# Recognizing a TonB C-terminal domain-containing protein with a minibinder

The starting design is a 94-residue minibinder that lays a β-sheet against its target, a TonB C-terminal domain-containing protein. Every structure and effect described here comes from prediction, and no binding was measured.

Target: MTKKLLFTLALVFTVSLTVAQEEWGDVDKNKVTMRELPPVWPGCEASSGDPTAMNKCFTTMLSKHIAKNFKYPAEAYKNNDQGRVIVDFVINTEGKVEIVSTSGGSEALQAEARRNILQIPQMKPGMLAGKPKAISYKVPFTFKTGK

Starting binder: SEELIEAVIEIIEEYFEDYEELEFEVFEEDDEIIITVEIDDGEIAWAYVGDADFEEDDEDDDEDIYEVILFTKDGIIVYVITIDLDDDEDEDEQ

Predicted structure:
Amino acid sequence: MTKKLLFTLALVFTVSLTVAQEEWGDVDKNKVTMRELPPVWPGCEASSGDPTAMNKCFTTMLSKHIAKNFKYPAEAYKNNDQGRVIVDFVINTEGKVEIVSTSGGSEALQAEARRNILQIPQMKPGMLAGKPKAISYKVPFTFKTGK
Amino acid sequence: SEELIEAVIEIIEEYFEDYEELEFEVFEEDDEIIITVEIDDGEIAWAYVGDADFEEDDEDDDEDIYEVILFTKDGIIVYVITIDLDDDEDEDEQ
Repeated sequence: MTKKLLFTLALVFTVSLTVAQEEWGDVDKNKVTMRELPPVWPGCEASSGDPTAMNKCFTTMLSKHIAKNFKYPAEAYKNNDQGRVIVDFVINTEGKVEIVSTSGGSEALQAEARRNILQIPQMKPGMLAGKPKAISYKVPFTFKTGK
Repeated sequence: SEELIEAVIEIIEEYFEDYEELEFEVFEEDDEIIITVEIDDGEIAWAYVGDADFEEDDEDDDEDIYEVILFTKDGIIVYVITIDLDDDEDEDEQ
């Protein structure tokens, strides 16, 4: 019980990792129809019914995934290959990750950022008004060799 | 090790150089190091530190290479750092 709770709190506080969420483009009613639910990462099922807790659990799991699976490409490091890569992806209506685009940096850096994102497991898709909805994410990666 | 943690803190301090008060908390368990930083406007960032596994040629044992992944509100910054933890690099030693 000693470090597990602190570790969880630290990860929760990184919720601001993601860039701007998808806009509420179709909501122009007085009554908020913001029953947009984020995708449910495996292990986040307990947060069901609370969209804020669901989103926090998703971003926490995404951050853990990136942290534990990311590898600076060896050839890129050897060549002092640095840069900023932006990965645009969706969790589609079937709950599978799809790359929309990658931009910036070299091919080697883009390939690693893409590889990490593509390892995101299939999950329950996001929902809007009870129907599956693709949810978009943009993750910038900045690669620095420290040389 | 303390040299590694100090090096990572310096990286974080340089990244957030525009802020005056940074409060760090270090979590170390097994082979994982996590450093959190609280910034005076309530923003929180964190770094994950792990061994850089380049395994292509590791004949030089006096050099440790680490991967630091800094998670911020503006994105993820990945650093590779080299820490010289071995004192026998000092060729002047008797």

The binder's fifth strand pairs with a target strand, I76, V78 and V80 making backbone hydrogen bonds along target P140, T142 and K144. Binder W46, Y48, I69 and F71 cover the target helix bearing S63, I66 and A67, while binder E67 meets the following loop at F70, K71 and Y72. Farther out, binder F54 rests on target Y72, A74 and Y77, and binder E32 forms a salt bridge with target K68.

Each mutant is built on, and compared with, the best design so far, called the incumbent. Mutations always refer to the binder.

## 1. F27Y

F27Y is predicted to behave as a binder equivalent to the incumbent and is not kept. Neither ring holds a steady target contact from this first-strand position, so the added hydroxyl has no evident partner. The pose shifts and binder Y48 reaches target K68, without net benefit.

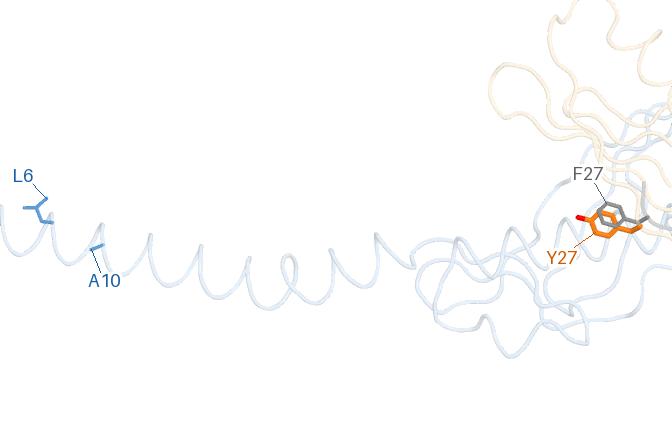
F27Y near target L6 and A10, with the old side chain gray, the new one orange and target residues blue. Dashes in these pictures mark polar contacts in a single prediction; the text follows the consensus of the predictions, so the two can differ.

## 2. F54M

For F54M the computed verdict is neutral, and F54 stays. Methionine in this loop keeps the packing on target A74 and Y77 but gives up Y72. A flexible hydrophobic side chain apparently serves about as well as a ring.

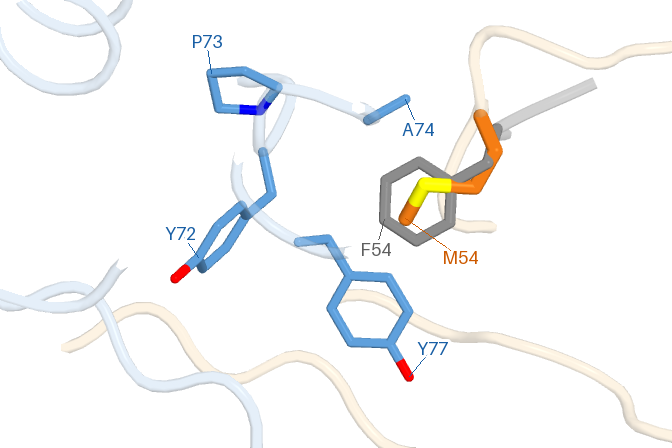
F54M with target Y72, P73, A74 and Y77.

## 3. E32D+D51W+E56L+F71A

This combination gives a worse binder in the model. D32 loses the salt bridge to target K68, and W51 finds no steady partner. L56 removes a like charge near target E75 and packs on target Y77 and K78. A71, however, only grazes target S63, where phenylalanine covered S63, I66 and A67. Uncovering the helix is a plausible cost, though the mutations cannot be judged separately.

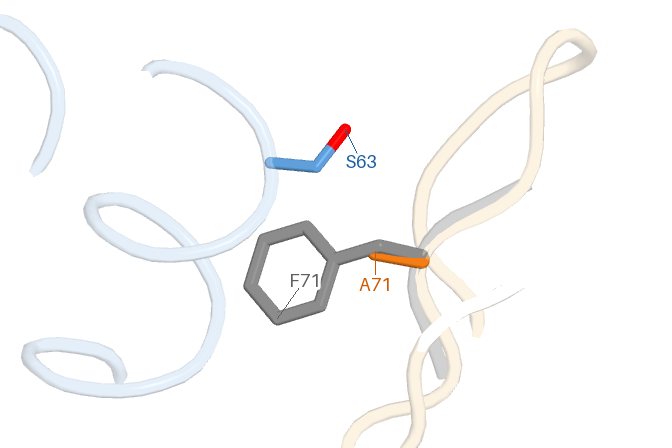
F71A beside target S63, with the old binder laid onto the new pose.

## 4. E67A

The predicted affinity of E67A comes out behind the incumbent's. From the fourth strand, glutamate packs on target F70 and K71 and hydrogen-bonds to the backbone of target Y72. Alanine retains only a faint touch on F70, suggesting that the position needs reach and a polar tip.

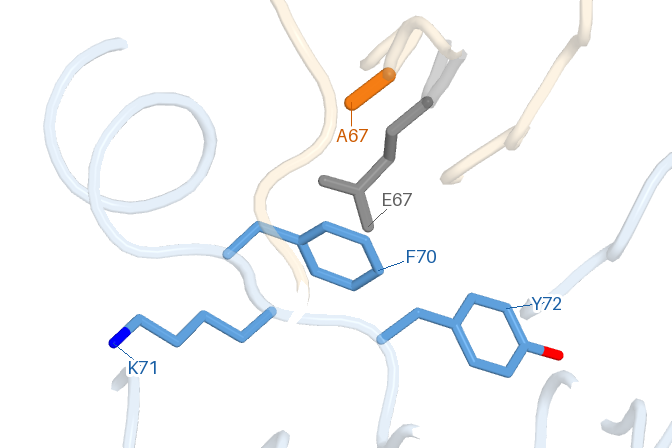
E67A with target F70, K71 and Y72.

## 5. V80Q

According to the prediction, V80Q binds worse than the incumbent. Glutamine still packs on target Y72 and Y77 but loses target T145 and the backbone bond to target K144. Binder F54 also slips off target Y72. Valine, β-branched and nonpolar, probably suits this end of the paired strand better.

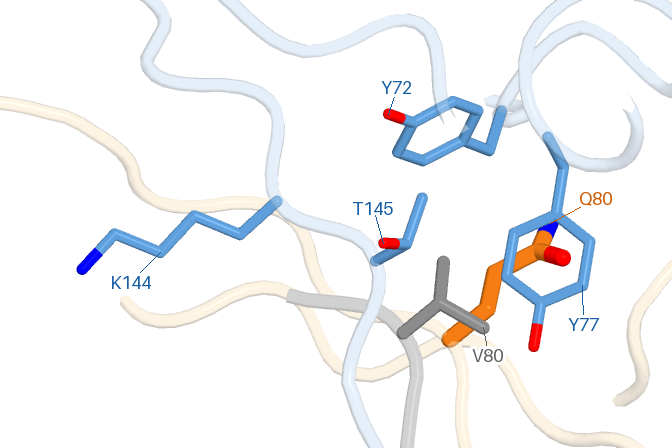
V80Q with target Y72, Y77, K144 and T145.

## 6. Y48R+E56R+I76L+V80R

With these mutations, the binder is expected to hold the target far less firmly. No reliable pose emerges, so the new contacts are unknown. Arginines replace Y48, which covered target A67, and V80, which lay against target Y72 and Y77. Charge on these packing surfaces may be costly, but E56R and I76L could also contribute.

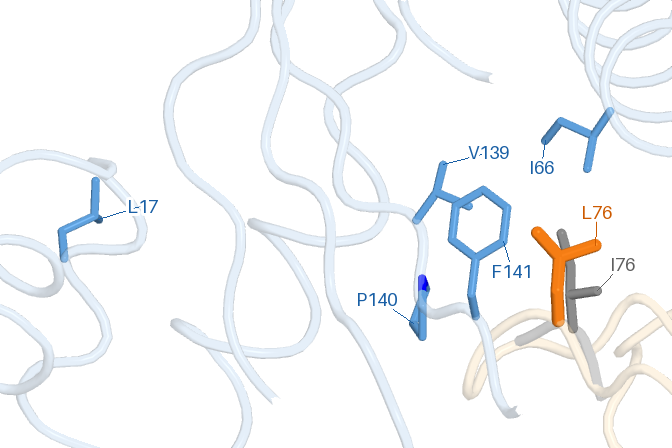
I76L with target L17, I66, V139, P140 and F141.

## 7. E67Q

E67Q behaves as an improved binder in the model and becomes the incumbent. Glutamine keeps the packing on target F70 and the bond to the Y72 backbone, gives up K71, and adds a hydrogen bond to the F70 backbone. An amide can donate as well as accept hydrogen bonds, which likely suits exposed backbone better than a carboxylate does. Alanine could do neither.

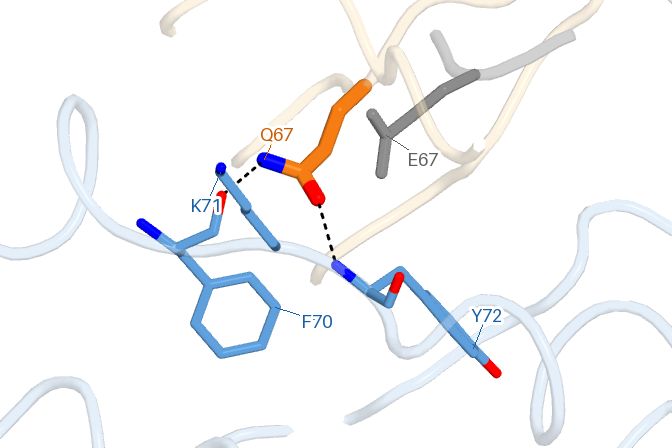
E67Q with target F70, K71 and Y72.

## 8. I76Y

The computed verdict on I76Y is a large loss. Tyrosine preserves the strand pairing and the packing on target I66 and F141, and adds target V139 and a hydrogen bond to target S63. But the pose shifts, and binder F71 loses target I66 and A67. The bulky ring seems to gain its contacts at its neighbor's expense.

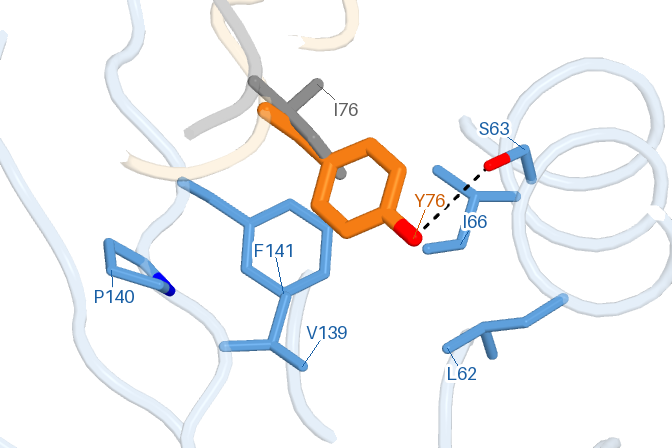
I76Y with target S63, I66, V139 and F141.

## 9. I69N+I76A+Y79V+V80F

The prediction here is a much worse binder, with no dependable pose. I69N puts a polar group where the binder covered target A67 and F70. I76A and Y79V shrink the side chains that met target F141 and K144, respectively, and V80F adds bulk by target Y72 and Y77. The damage cannot be assigned to any one change.

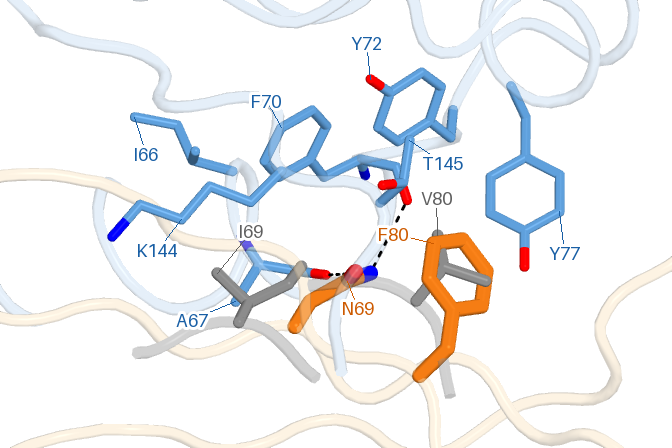
V80F and I69N with target A67, F70, Y72 and Y77.

## 10. E32Q

In predicted affinity, E32Q comes out even with the incumbent and is set aside. The second-strand salt bridge to target K68 gives way to glancing contact with target A67 and K68. Meanwhile binder E29 pairs with target K64, on which binder Y48 now packs. The original bridge seems dispensable, or at least replaceable.

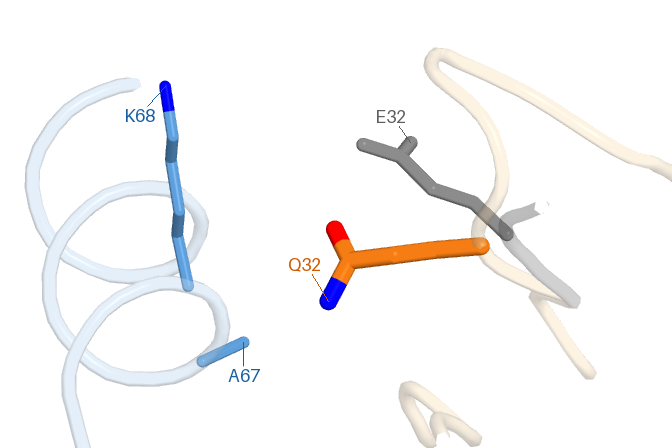
E32Q with target A67 and K68.

## 11. V78P

According to the model, V78P binds far worse than the incumbent. Proline packs on target F70, T142 and F143 and keeps the backbone bond to K144, but the bond to T142 disappears. Proline has no backbone NH to donate and fits poorly within a β-strand, so disrupted pairing is the likely cause.

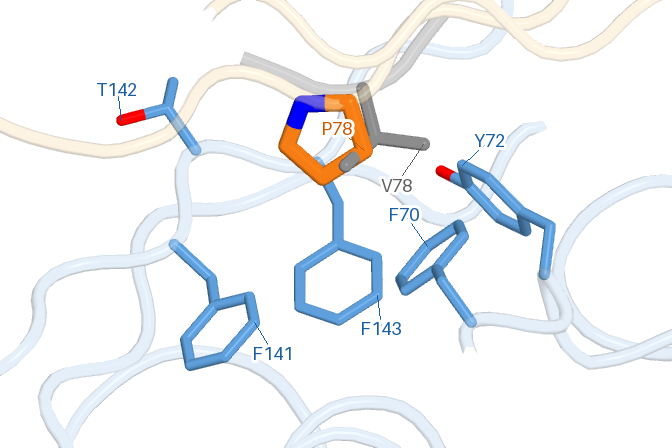
V78P with target F70, T142 and F143.

## 12. E6R+I69A+F71L+D74F

This mutant is predicted to hold the target far less firmly, and its placement is unresolved. Binder E6 had no steady contact, and D74 only brushed target R84 and P140. I69A and F71L both trim the cover over the target helix around A67, making them plausible but unproven causes.

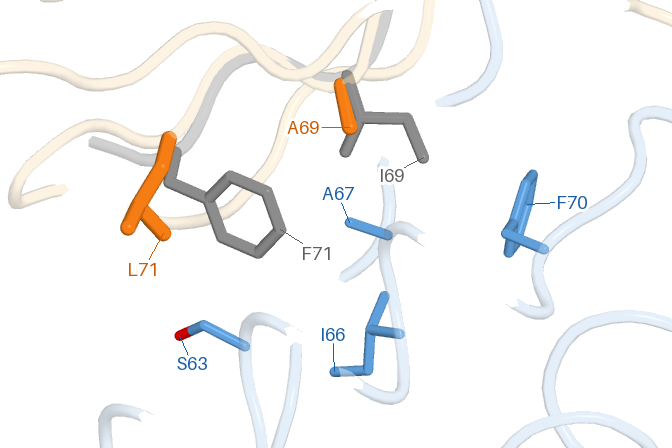
F71L and I69A with target S63, I66, A67 and F70, the mutant laid onto the earlier design's pose.

## 13. I77V

I77V behaves as the incumbent's equal in the prediction and is not adopted. Despite a shifted pose, valine packs on target T142 and K144 as isoleucine does. Both favor β-strands, and the extra carbon appears to matter little.

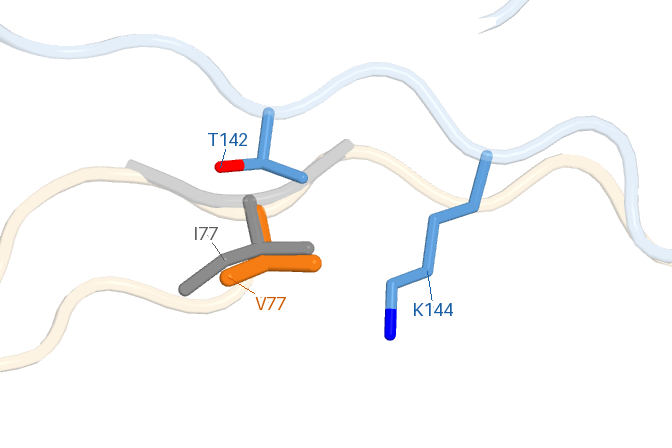
I77V with target T142 and K144, the old binder laid onto the new pose.

## 14. I69L

I69L registers as a predicted gain and joins E67Q in the incumbent. Leucine keeps target F70 and trades target A67 for I66, while the shifted pose brings binder V78 onto target Y72. Size and hydrophobicity are essentially unchanged, so the benefit probably comes from shape, with the branch point farther from the backbone.

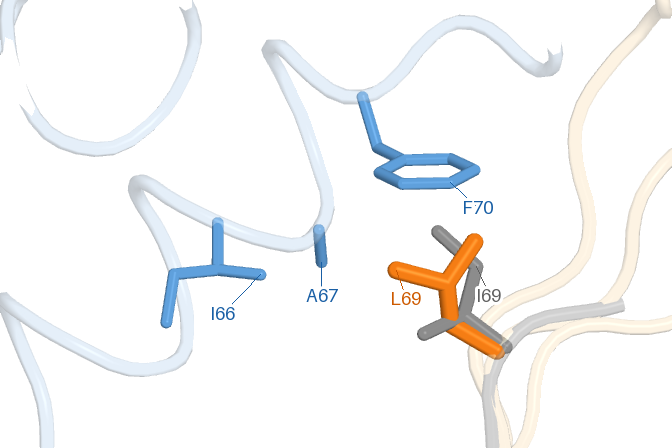
I69L with target I66, A67 and F70, the old binder laid onto the new pose.

## 15. I34G+E43Q+Y48F+T82I

These mutations yield a worse binder in the model. F48 keeps target A67 but loses K68, position 82 still only skims target Y77, and positions 34 and 43 have no steady contact before or after. Binder E29 gains a salt bridge to target K64. The contacts explain little, though glycine at 34 may weaken the binder's own sheet.

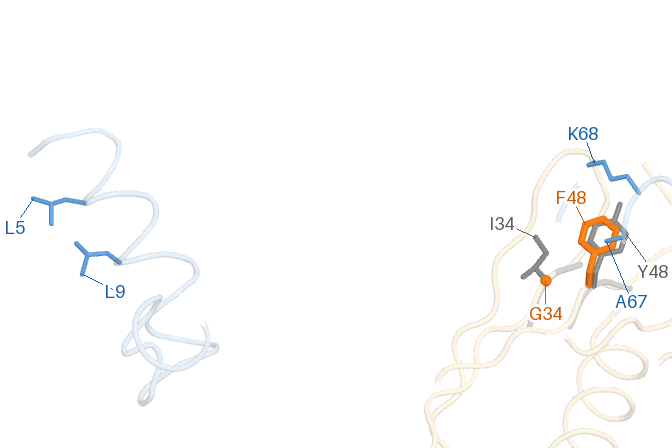
Y48F and I34G with target L5, L9, A67 and K68.

## 16. I65N

The expected affinity of I65N comes out level with the incumbent's, so I65 remains. Isoleucine has no steady target contact, and asparagine merely brushes target Y77. This fourth-strand position appears peripheral enough to accept a polar residue.

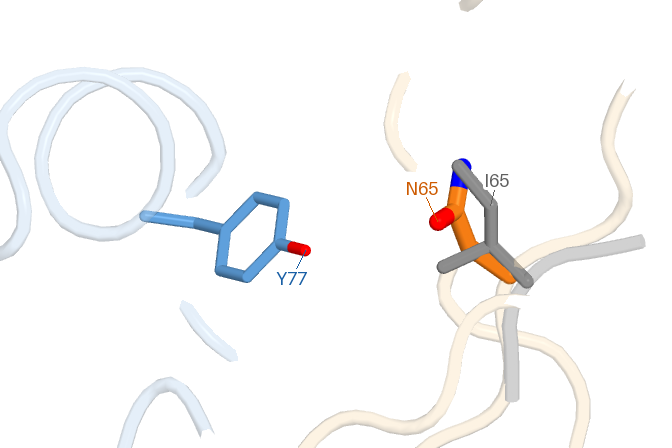
I65N beside target Y77.

## 17. F27W+E29N+I34M+A45V

According to the prediction, this mutant binds far worse than the incumbent. None of the original residues has a steady target contact, and among the replacements only V45 grazes the target, at F13. The pose shifts, but the contacts do not account for so large a loss.

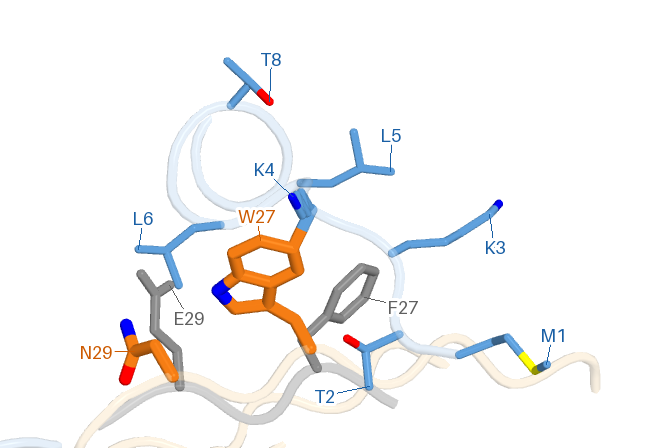
F27W and E29N near the target's N-terminal residues, including K3, K4, L5 and L6.

## 18. D18G+G50V+I76V+V78A

With these mutations, the binder is predicted to hold the target more firmly, and all are kept. Positions 18 and 50 make no steady target contact before or after. V76 keeps target F141 but releases I66 and V139, and A78 keeps target F70 but releases Y72; both preserve their backbone bonds. As the pose shifts, binder W46 and L69 gain target A67, while Y48 loses target K68 and L69 loses target I66. Smaller side chains may let the sheet settle differently, or valine at 50 may stabilize the third strand, but no mutation can be credited alone.

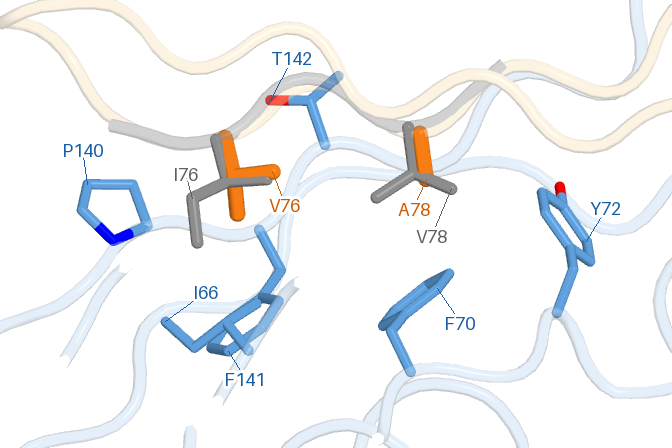
I76V and V78A with target I66, F70, Y72 and F141, the old binder laid onto the new pose.

## The final design

The best design carries D18G+G50V+E67Q+I69L+I76V+V78A. It is predicted to bind far better than the start, with a confidently modelled interface.

Final binder: SEELIEAVIEIIEEYFEGYEELEFEVFEEDDEIIITVEIDDGEIAWAYVVDADFEEDDEDDDEDIYQVLLFTKDGVIAYVITIDLDDDEDEDEQ

Its model also engages the target's N-terminal segment. Binder F27, E29, E32 and I34 gather around target L11, binder E43 hydrogen-bonds to target T18, and binder K73 and T72 make backbone bonds to target A20 and W24, respectively. These contacts were not steady in earlier incumbents, so their contribution is uncertain.

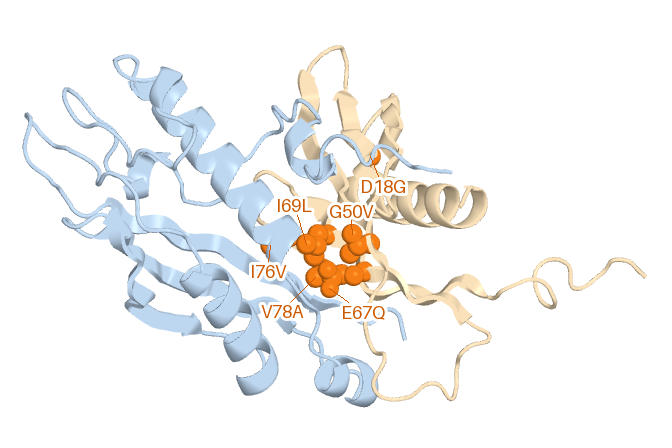
The final complex, with the target pale blue, the binder pale orange and side chains that differ from the start as orange spheres.

## What the target wants

The predictions favor an unbroken binder strand paired with target P140 to K144. Compact side chains suit it: valine or isoleucine at 76 and 77, alanine or valine at 78, and valine at 80. They also favor hydrophobic cover over the target helix and F70, with leucine at binder position 69 and aromatics retained at 46, 48 and 71, although those aromatics were never tested singly. At binder position 67, glutamine is preferred, apparently because its amide matches the backbone of target F70 and Y72. Binder positions 32, 54 and 65 tolerate the single changes tried.

The models argue against proline at 78, tyrosine at 76, glutamine at 80 and alanine at 67. Less directly, they discourage small or polar residues at 69 and a smaller side chain at 71. Added contacts appear to be of little use when they disturb the strand pairing or displace a well-seated neighbor.